# Shaping a minibinder against a Clostridium helix-turn-helix protein

The target was a helix-turn-helix domain-containing protein from Clostridium, and the sequence used may represent just one domain of it.

Target sequence: MRILNIVENARKRLKLTQKNLAIKCRTRQSYISEIENYKRIPSKRLLLKLSKNLDLCPILIMQECLCRDCKIKEGCGIGKIIAKK

Starting binder, 76 residues: SDAEIDRMVRRIMDGADLDLSPEERQTVLNFSKNIYKQAISKGMSESEAIDSVRRVVKAVENRSMSLLMNVIMDVA

Structure prediction before any mutation:
Amino acid sequence: MRILNIVENARKRLKLTQKNLAIKCRTRQSYISEIENYKRIPSKRLLLKLSKNLDLCPILIMQECLCRDCKIKEGCGIGKIIAKK
Amino acid sequence: SDAEIDRMVRRIMDGADLDLSPEERQTVLNFSKNIYKQAISKGMSESEAIDSVRRVVKAVENRSMSLLMNVIMDVA
């Protein structure tokens, strides 16, 4: 029923636990859990580390974290709008 | 309130030449409202939060990924 967070999806595709990702990002596992459950917005430093370790654009990560109740279809995103001519 | 934020963002969007489909317009509207709310939550003044919305809308109008990224990093 619940749509999986883009961070959680990317982490699972890379077969990383929350603890593994937290180590890679030099942060606590609880911070990763809070981000994936929409309870916390990543700091600038963590945003960049998540982007690097998960191969995700920081814009997509922030859009996900800010828009937990987004009912727009998959693939619709502000990054795609800007990239479009 | 959410209604006031919605009205303000729509007004800013209406003042720009965005060339968006209805679905794209809704995406920009939702994102901009959330940028405003995050700016306020981070302790920015109301005028600074409104300016952040103007910057998002300008980034869309200019199709500027770098401008959008700058706004994102400022509220992160």

The site on the target combined nonpolar helix residues, including L47, L48, I59, M62, L66, I78, I81 and I82, with several lysines and cysteines. The binder faced it mainly with helices 2 and 4. All structures and binding effects here were predicted by computer, not measured in a laboratory.

In each round, binder mutations were made together in the parent sequence, the best design up to then, and the variant was compared with it.

## Helix 2 and the end of helix 4

Round 1 introduced E23K+Q38H+K58L. Binder E23 had grazed target C76, Q38 had rested on target I41 and L66, and K58 had no steady partner. Computed binding stayed about level, and the parent was kept. H38 met the same residues as glutamine, while K23 and L58 made no lasting contact, so the interface probably changed little.

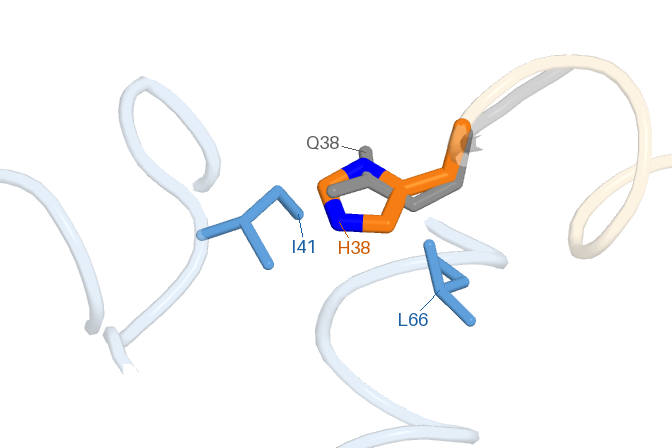
Q38H is shown beside target I41 and L66, with the old side chain gray, the new one orange and target residues blue. Dashes in these pictures mark polar contacts in a single prediction; the discussion ignores those that don't recur across predictions.

Round 2 paired N34F+M73D. Binder N34 had touched target L66 and hydrogen-bonded to its backbone, and M73 had lain against target K44, L47 and L48. Computed binding went down, and the variant was dropped. It had no reliable pose from which to read contacts. A charged aspartate beside two leucines could have been costly, as could a bulky ring at 34.

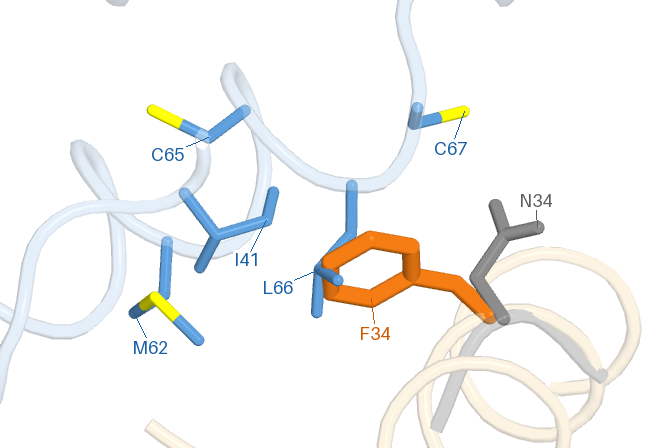
N34F is overlaid on the parent's pose, near target I41, M62, C65, L66 and C67.

In round 3 came E23M+I72V, replacing the binder glutamate that brushed target C76 and an isoleucine that leaned on target M62. Computed binding went up, making this the parent sequence. M23 lightly touched target I72 and C76, and V72 still reached M62. Methionine may have suited its nonpolar neighbors better, or valine may have fitted more easily, but the contacts offered no clear explanation.

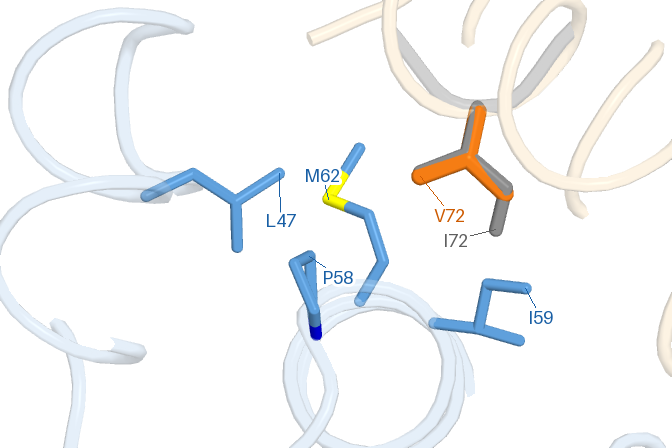
I72V is shown with target L47, P58, I59 and M62.

Round 4 tested M23F+I35K+R63F. Binder M23 had only skimmed target I72 and C76, I35 had skimmed target L66, and R63 had lain on target I82. Computed binding went down sharply, so the parent stood. No dependable pose emerged. The new rings or the added charge might have disrupted the fit, but the cause could not be assigned.

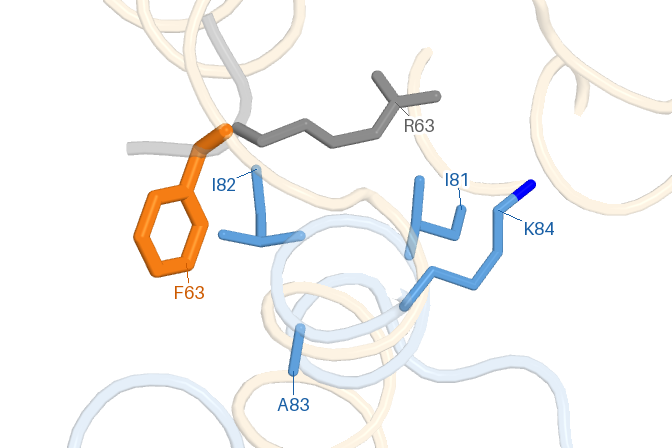
R63F is overlaid on the parent's pose, near target I81, I82, A83 and K84.

Round 5 brought N34A+Q38R+V75I. Binder N34 had supplied the hydrogen bond to target L66, Q38 had contacted target I41 and L66, and V75 had just reached target M62. Computed binding went up, and all three mutations were carried forward. A34 touched L66 without the hydrogen bond, R38 kept both partners, and I75 grazed M62 and L66. Nonpolar cover around L66, including arginine's long carbon stem, perhaps outweighed the lost bond.

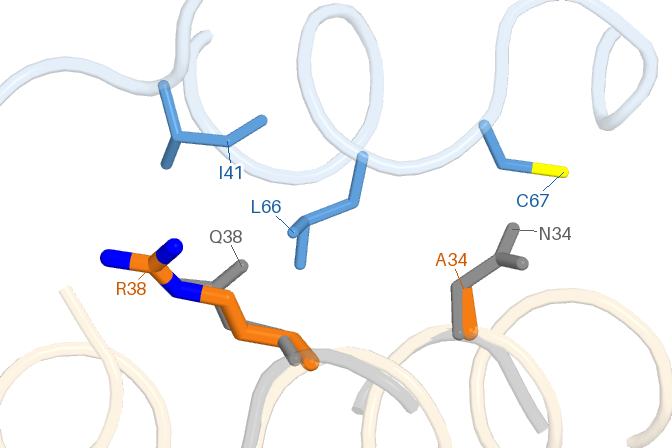
Q38R and N34A are shown with target I41, L66 and C67.

## Helices 3 and 4

Round 6 combined V72L+D74E+A76F. Binder V72 had sat on target M62, D74 had no regular contact, and A76 had touched target K44 and M62. Computed binding went down steeply, and the mutations were discarded. L72 added target I59, E74 remained free, and F76 spread across target I41, P42, L47, M62 and L66. However, binder M73 lost target L47, L48 and P58. The larger side chains may have displaced it, a reminder that new contacts can cost existing ones.

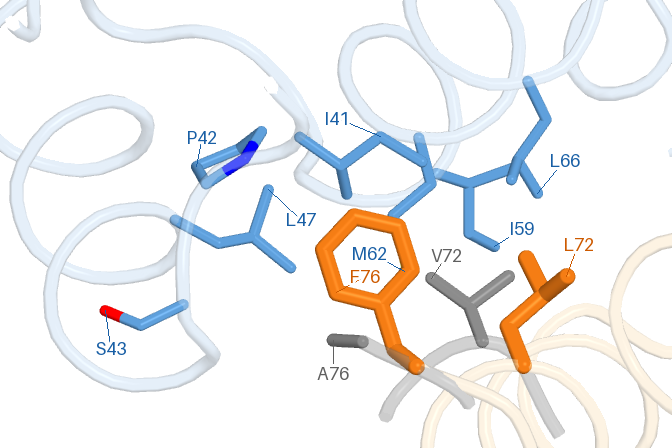
A76F and V72L are shown with target I41, P42, S43, L47, I59, M62 and L66.

The mutations in round 7 were V60L+V72L. Binder V60 had been in faint contact with target I78, I81 and I82, and V72 had met target M62. Computed binding went down, leaving the parent in place. L60 settled on I82 and L72 on target I59 and M62, but binder M65 lost I59, T27 lost I81 and R63 lost I82. New hydrogen bonds to target K84 apparently did not compensate. Leucine at 72, present in both this variant and the previous one, may have crowded its neighbors.

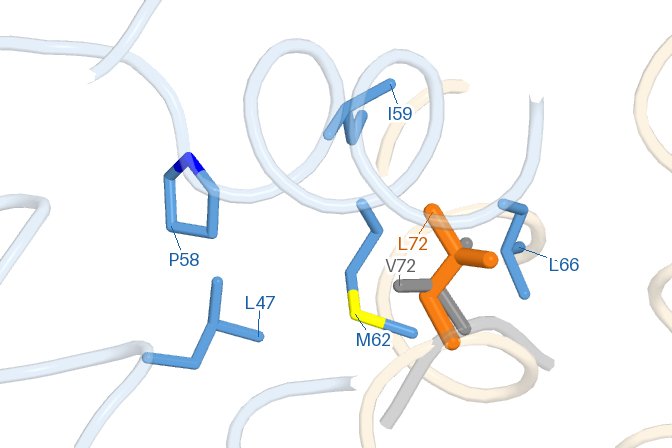
V72L is shown with target L47, P58, I59, M62 and L66.

Round 8 tried V60L+M69K, again replacing the valine that skimmed target I78, I81 and I82, along with a methionine lying on target P58 and I59. Computed binding went up greatly, and this became the parent sequence. L60 rested on I82, and K69 kept methionine's partners, plausibly using its carbon stem while its charge stayed in water. Elsewhere, binder L20 gained target I81, M23 gained target K71, and T27 moved from target C76 and I81 to C70. This resettling may explain the gain. Since V60L also appeared in round 7, its effect could not be separated from that of its companion mutation.

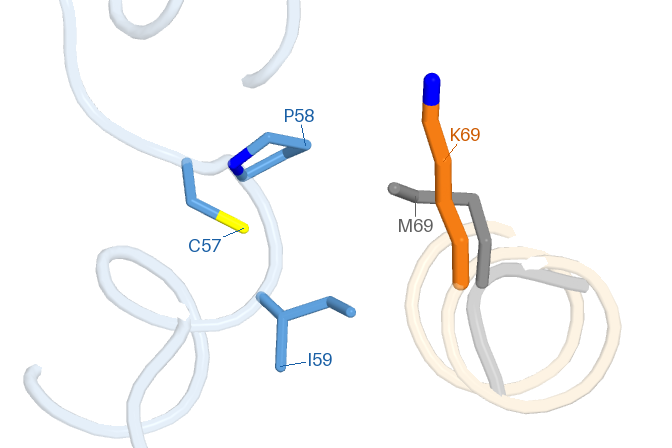
M69K is shown with target C57, P58 and I59.

## Helix 2 and the loop before helix 4

Round 9 made F31W+R63I. Binder F31 had pressed against target Q63 and I78, while R63 now lay near the similarly charged target K85. Computed binding went down heavily, and the parent was retained. The variant could not be placed with confidence. Tryptophan may have been too large, and any benefit from removing the charge repulsion was not enough.

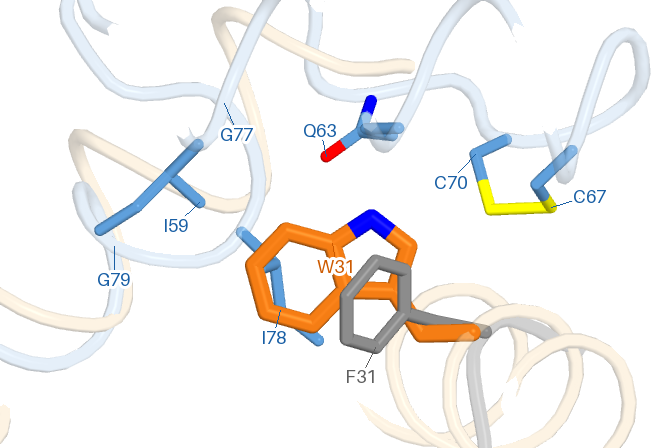
F31W is overlaid on the parent's pose, near target I59, Q63, C67, C70, G77, I78 and G79.

Round 10 involved R38P+S64M+I75V. Binder R38 had covered target I41 and L66, S64 had brushed target I82, and I75 had brushed target M62 and L66. A large drop in computed binding followed, and the variant was set aside. Its pose was uncertain. Proline lacks the backbone hydrogen that a helix needs, making distortion of helix 2 a plausible cause.

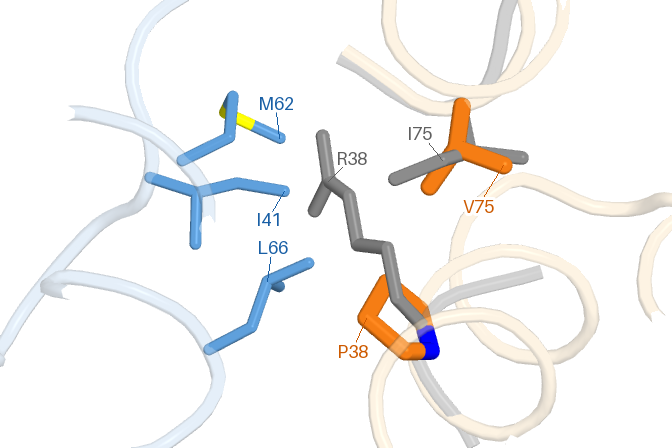
R38P and I75V are shown with target I41, M62 and L66.

Round 11 joined N30Y+L60V+R63I. Binder N30 had lightly met target C67 and C70, L60 had lain on target I82, and R63 had been close to target K85. Computed binding went far down, so nothing was carried forward. Without a trustworthy pose, the reason remained open. Every variant with a hydrophobic residue at 63 had fared badly, though always alongside a new or larger aromatic ring on helix 2.

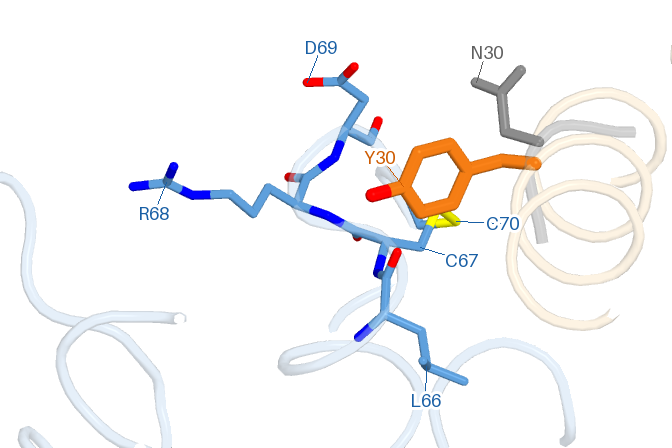
N30Y is overlaid on the parent's pose, near target L66, C67, R68, D69 and C70.

## The rim of the site and the helix 4 face

Round 12 substituted D19E+E24Q. Binder D19 had grazed target K84, while E24 had touched target I81 and K84 and formed a salt bridge with the lysine. Computed binding went down markedly, and the parent stayed. E19 found no steady partner, and Q24 kept only I81. The contacts that L20, M23 and T27 had gained in round 8 also vanished. Neutral glutamine cannot form a salt bridge, which probably loosened this edge.

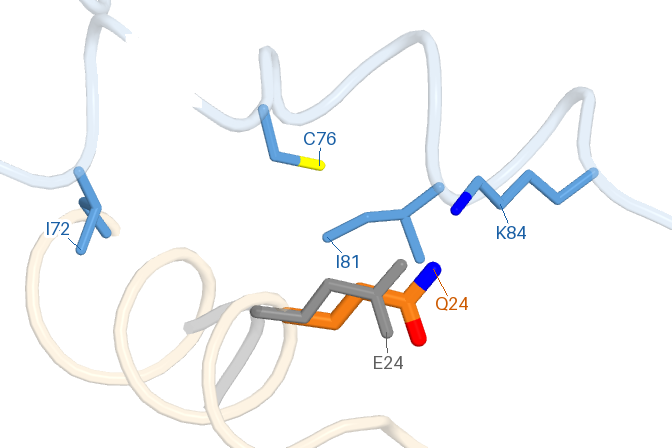
E24Q is shown with target I72, C76, I81 and K84.

In round 13, L60V+M73R replaced the binder leucine on target I82 and the methionine on target K44, L47 and L48. Computed binding went down by a wide margin, and neither was kept. V60 touched target I78 and I82, while R73 held K44 and L48 but lost L47. The same round 8 contacts disappeared. A positive charge beside a lysine and two leucines was likely a poor match, although shortening residue 60 may have contributed.

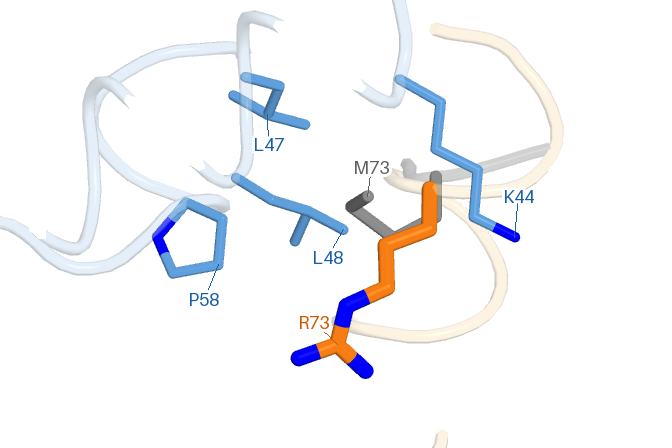
M73R is shown with target K44, L47, L48 and P58.

Round 14 applied R63N+V72I. Binder R63 had neighbored target K85, and V72 by now touched both target I59 and M62. Computed binding went down strongly, and the variant was rejected. N63 contacted K85 and I72 kept valine's partners, yet binder L20, M23 and E24 lost their packing on target I81, K71 and K84, respectively. Local contacts did not explain this, but the result fitted the pattern that residues larger than valine fared less well at 72.

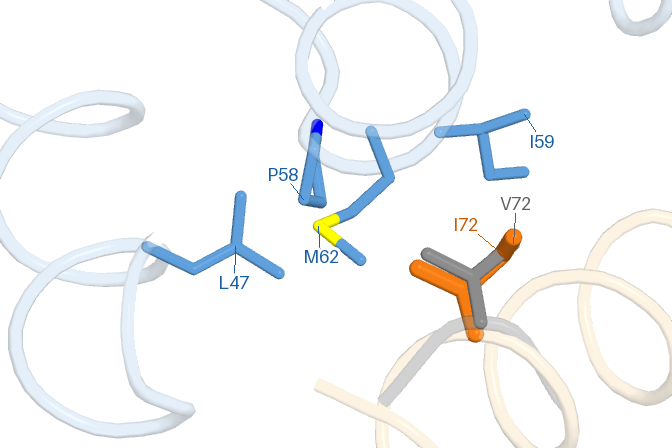
V72I is shown with target L47, P58, I59 and M62.

Round 15 changed L20M+R38Q. Binder L20 had leaned on target I81, and R38 on target I41 and L66. Computed binding went down substantially, with the parent again retained. M20 had no stable contact, Q38 reached only L66, and binder M23 and T27 lost target K71 and C70, respectively. Both ends of helix 2 seemed less well anchored, although glutamine had reached I41 in earlier designs.

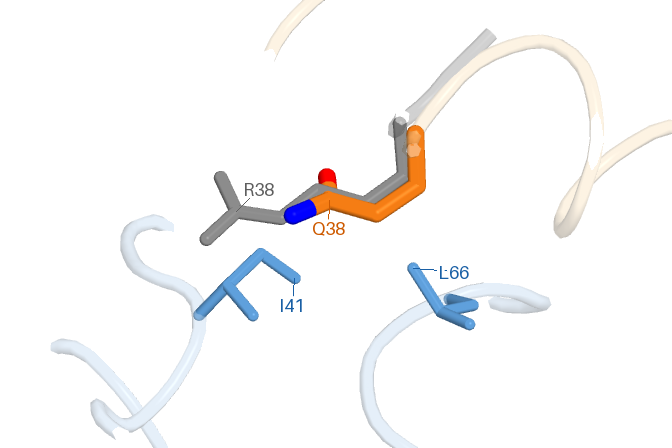
R38Q is shown with target I41 and L66.

Round 16 restored two starting residues with A34N+K69M. Binder A34 had touched target L66, and K69 had lain on target P58 and I59. Computed binding went down sharply, and the reversions were not adopted. N34 recovered its hydrogen bond and M69 kept lysine's partners, but the round 8 contacts of L20, M23 and T27 were lost again. That edge seemed sensitive to distant mutations, perhaps through a small shift of the whole binder.

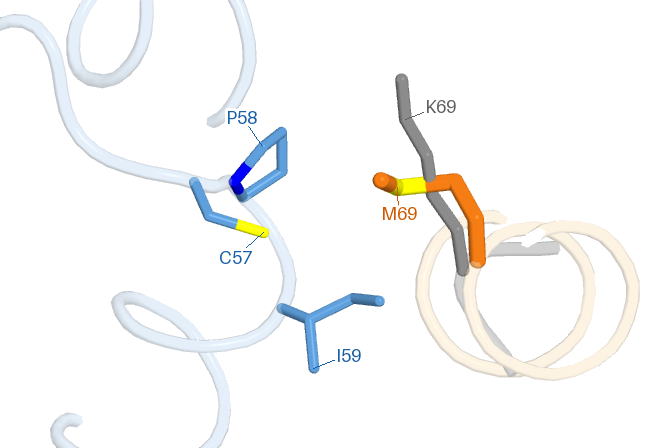
K69M is shown with target C57, P58 and I59.

## The whole interface

The best design came from round 8 and carried E23M+N34A+Q38R+V60L+M69K+I72V+V75I. Its computed binding was far above the starting binder's, and its interface was predicted with confidence.

Final binder: SDAEIDRMVRRIMDGADLDLSPMERQTVLNFSKAIYKRAISKGMSESEAIDSVRRVVKALENRSMSLLKNVVMDIA

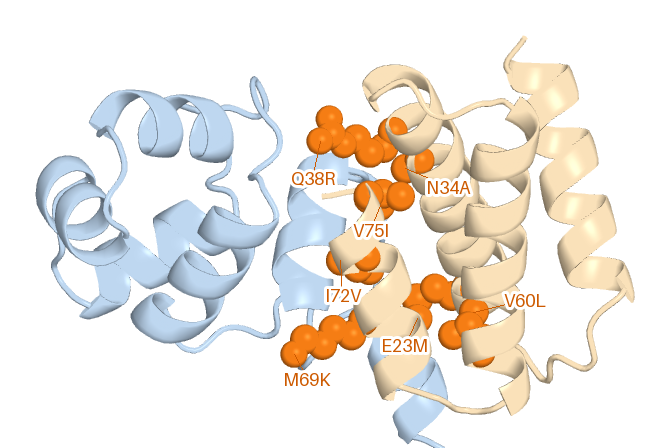
The final complex is shown with the target pale blue, the binder pale orange and side chains that differ from the start as orange spheres.

No mutation was tested alone, so the preferences were inferred from combinations. On binder helix 4, the predictions favored nonpolar M65 and L68 against target I59 and I82, a lysine at 69 over target P58 and I59, a compact valine at 72 on target I59 and M62, and an uncharged methionine at 73 on target K44, L47 and L48. Just beyond, they favored a small residue at 76.

Along helix 2, they favored phenylalanine at 31 against target Q63 and I78, alanine at 34 on target L66, and a long arginine at 38 over target I41 and L66. At the rim, the favored arrangement had binder L20 on target I81, M23 on target K71, T27 on target C70, L60 on target I82, and an acidic E24 paired with target K84.

The predictions disfavored combinations that added or enlarged aromatic rings at 23, 30, 31, 34 or 76, enlarged residue 72, charged residue 73, put proline at 38 or neutralized E24. They also favored keeping R63, despite the like charge of nearby target K85.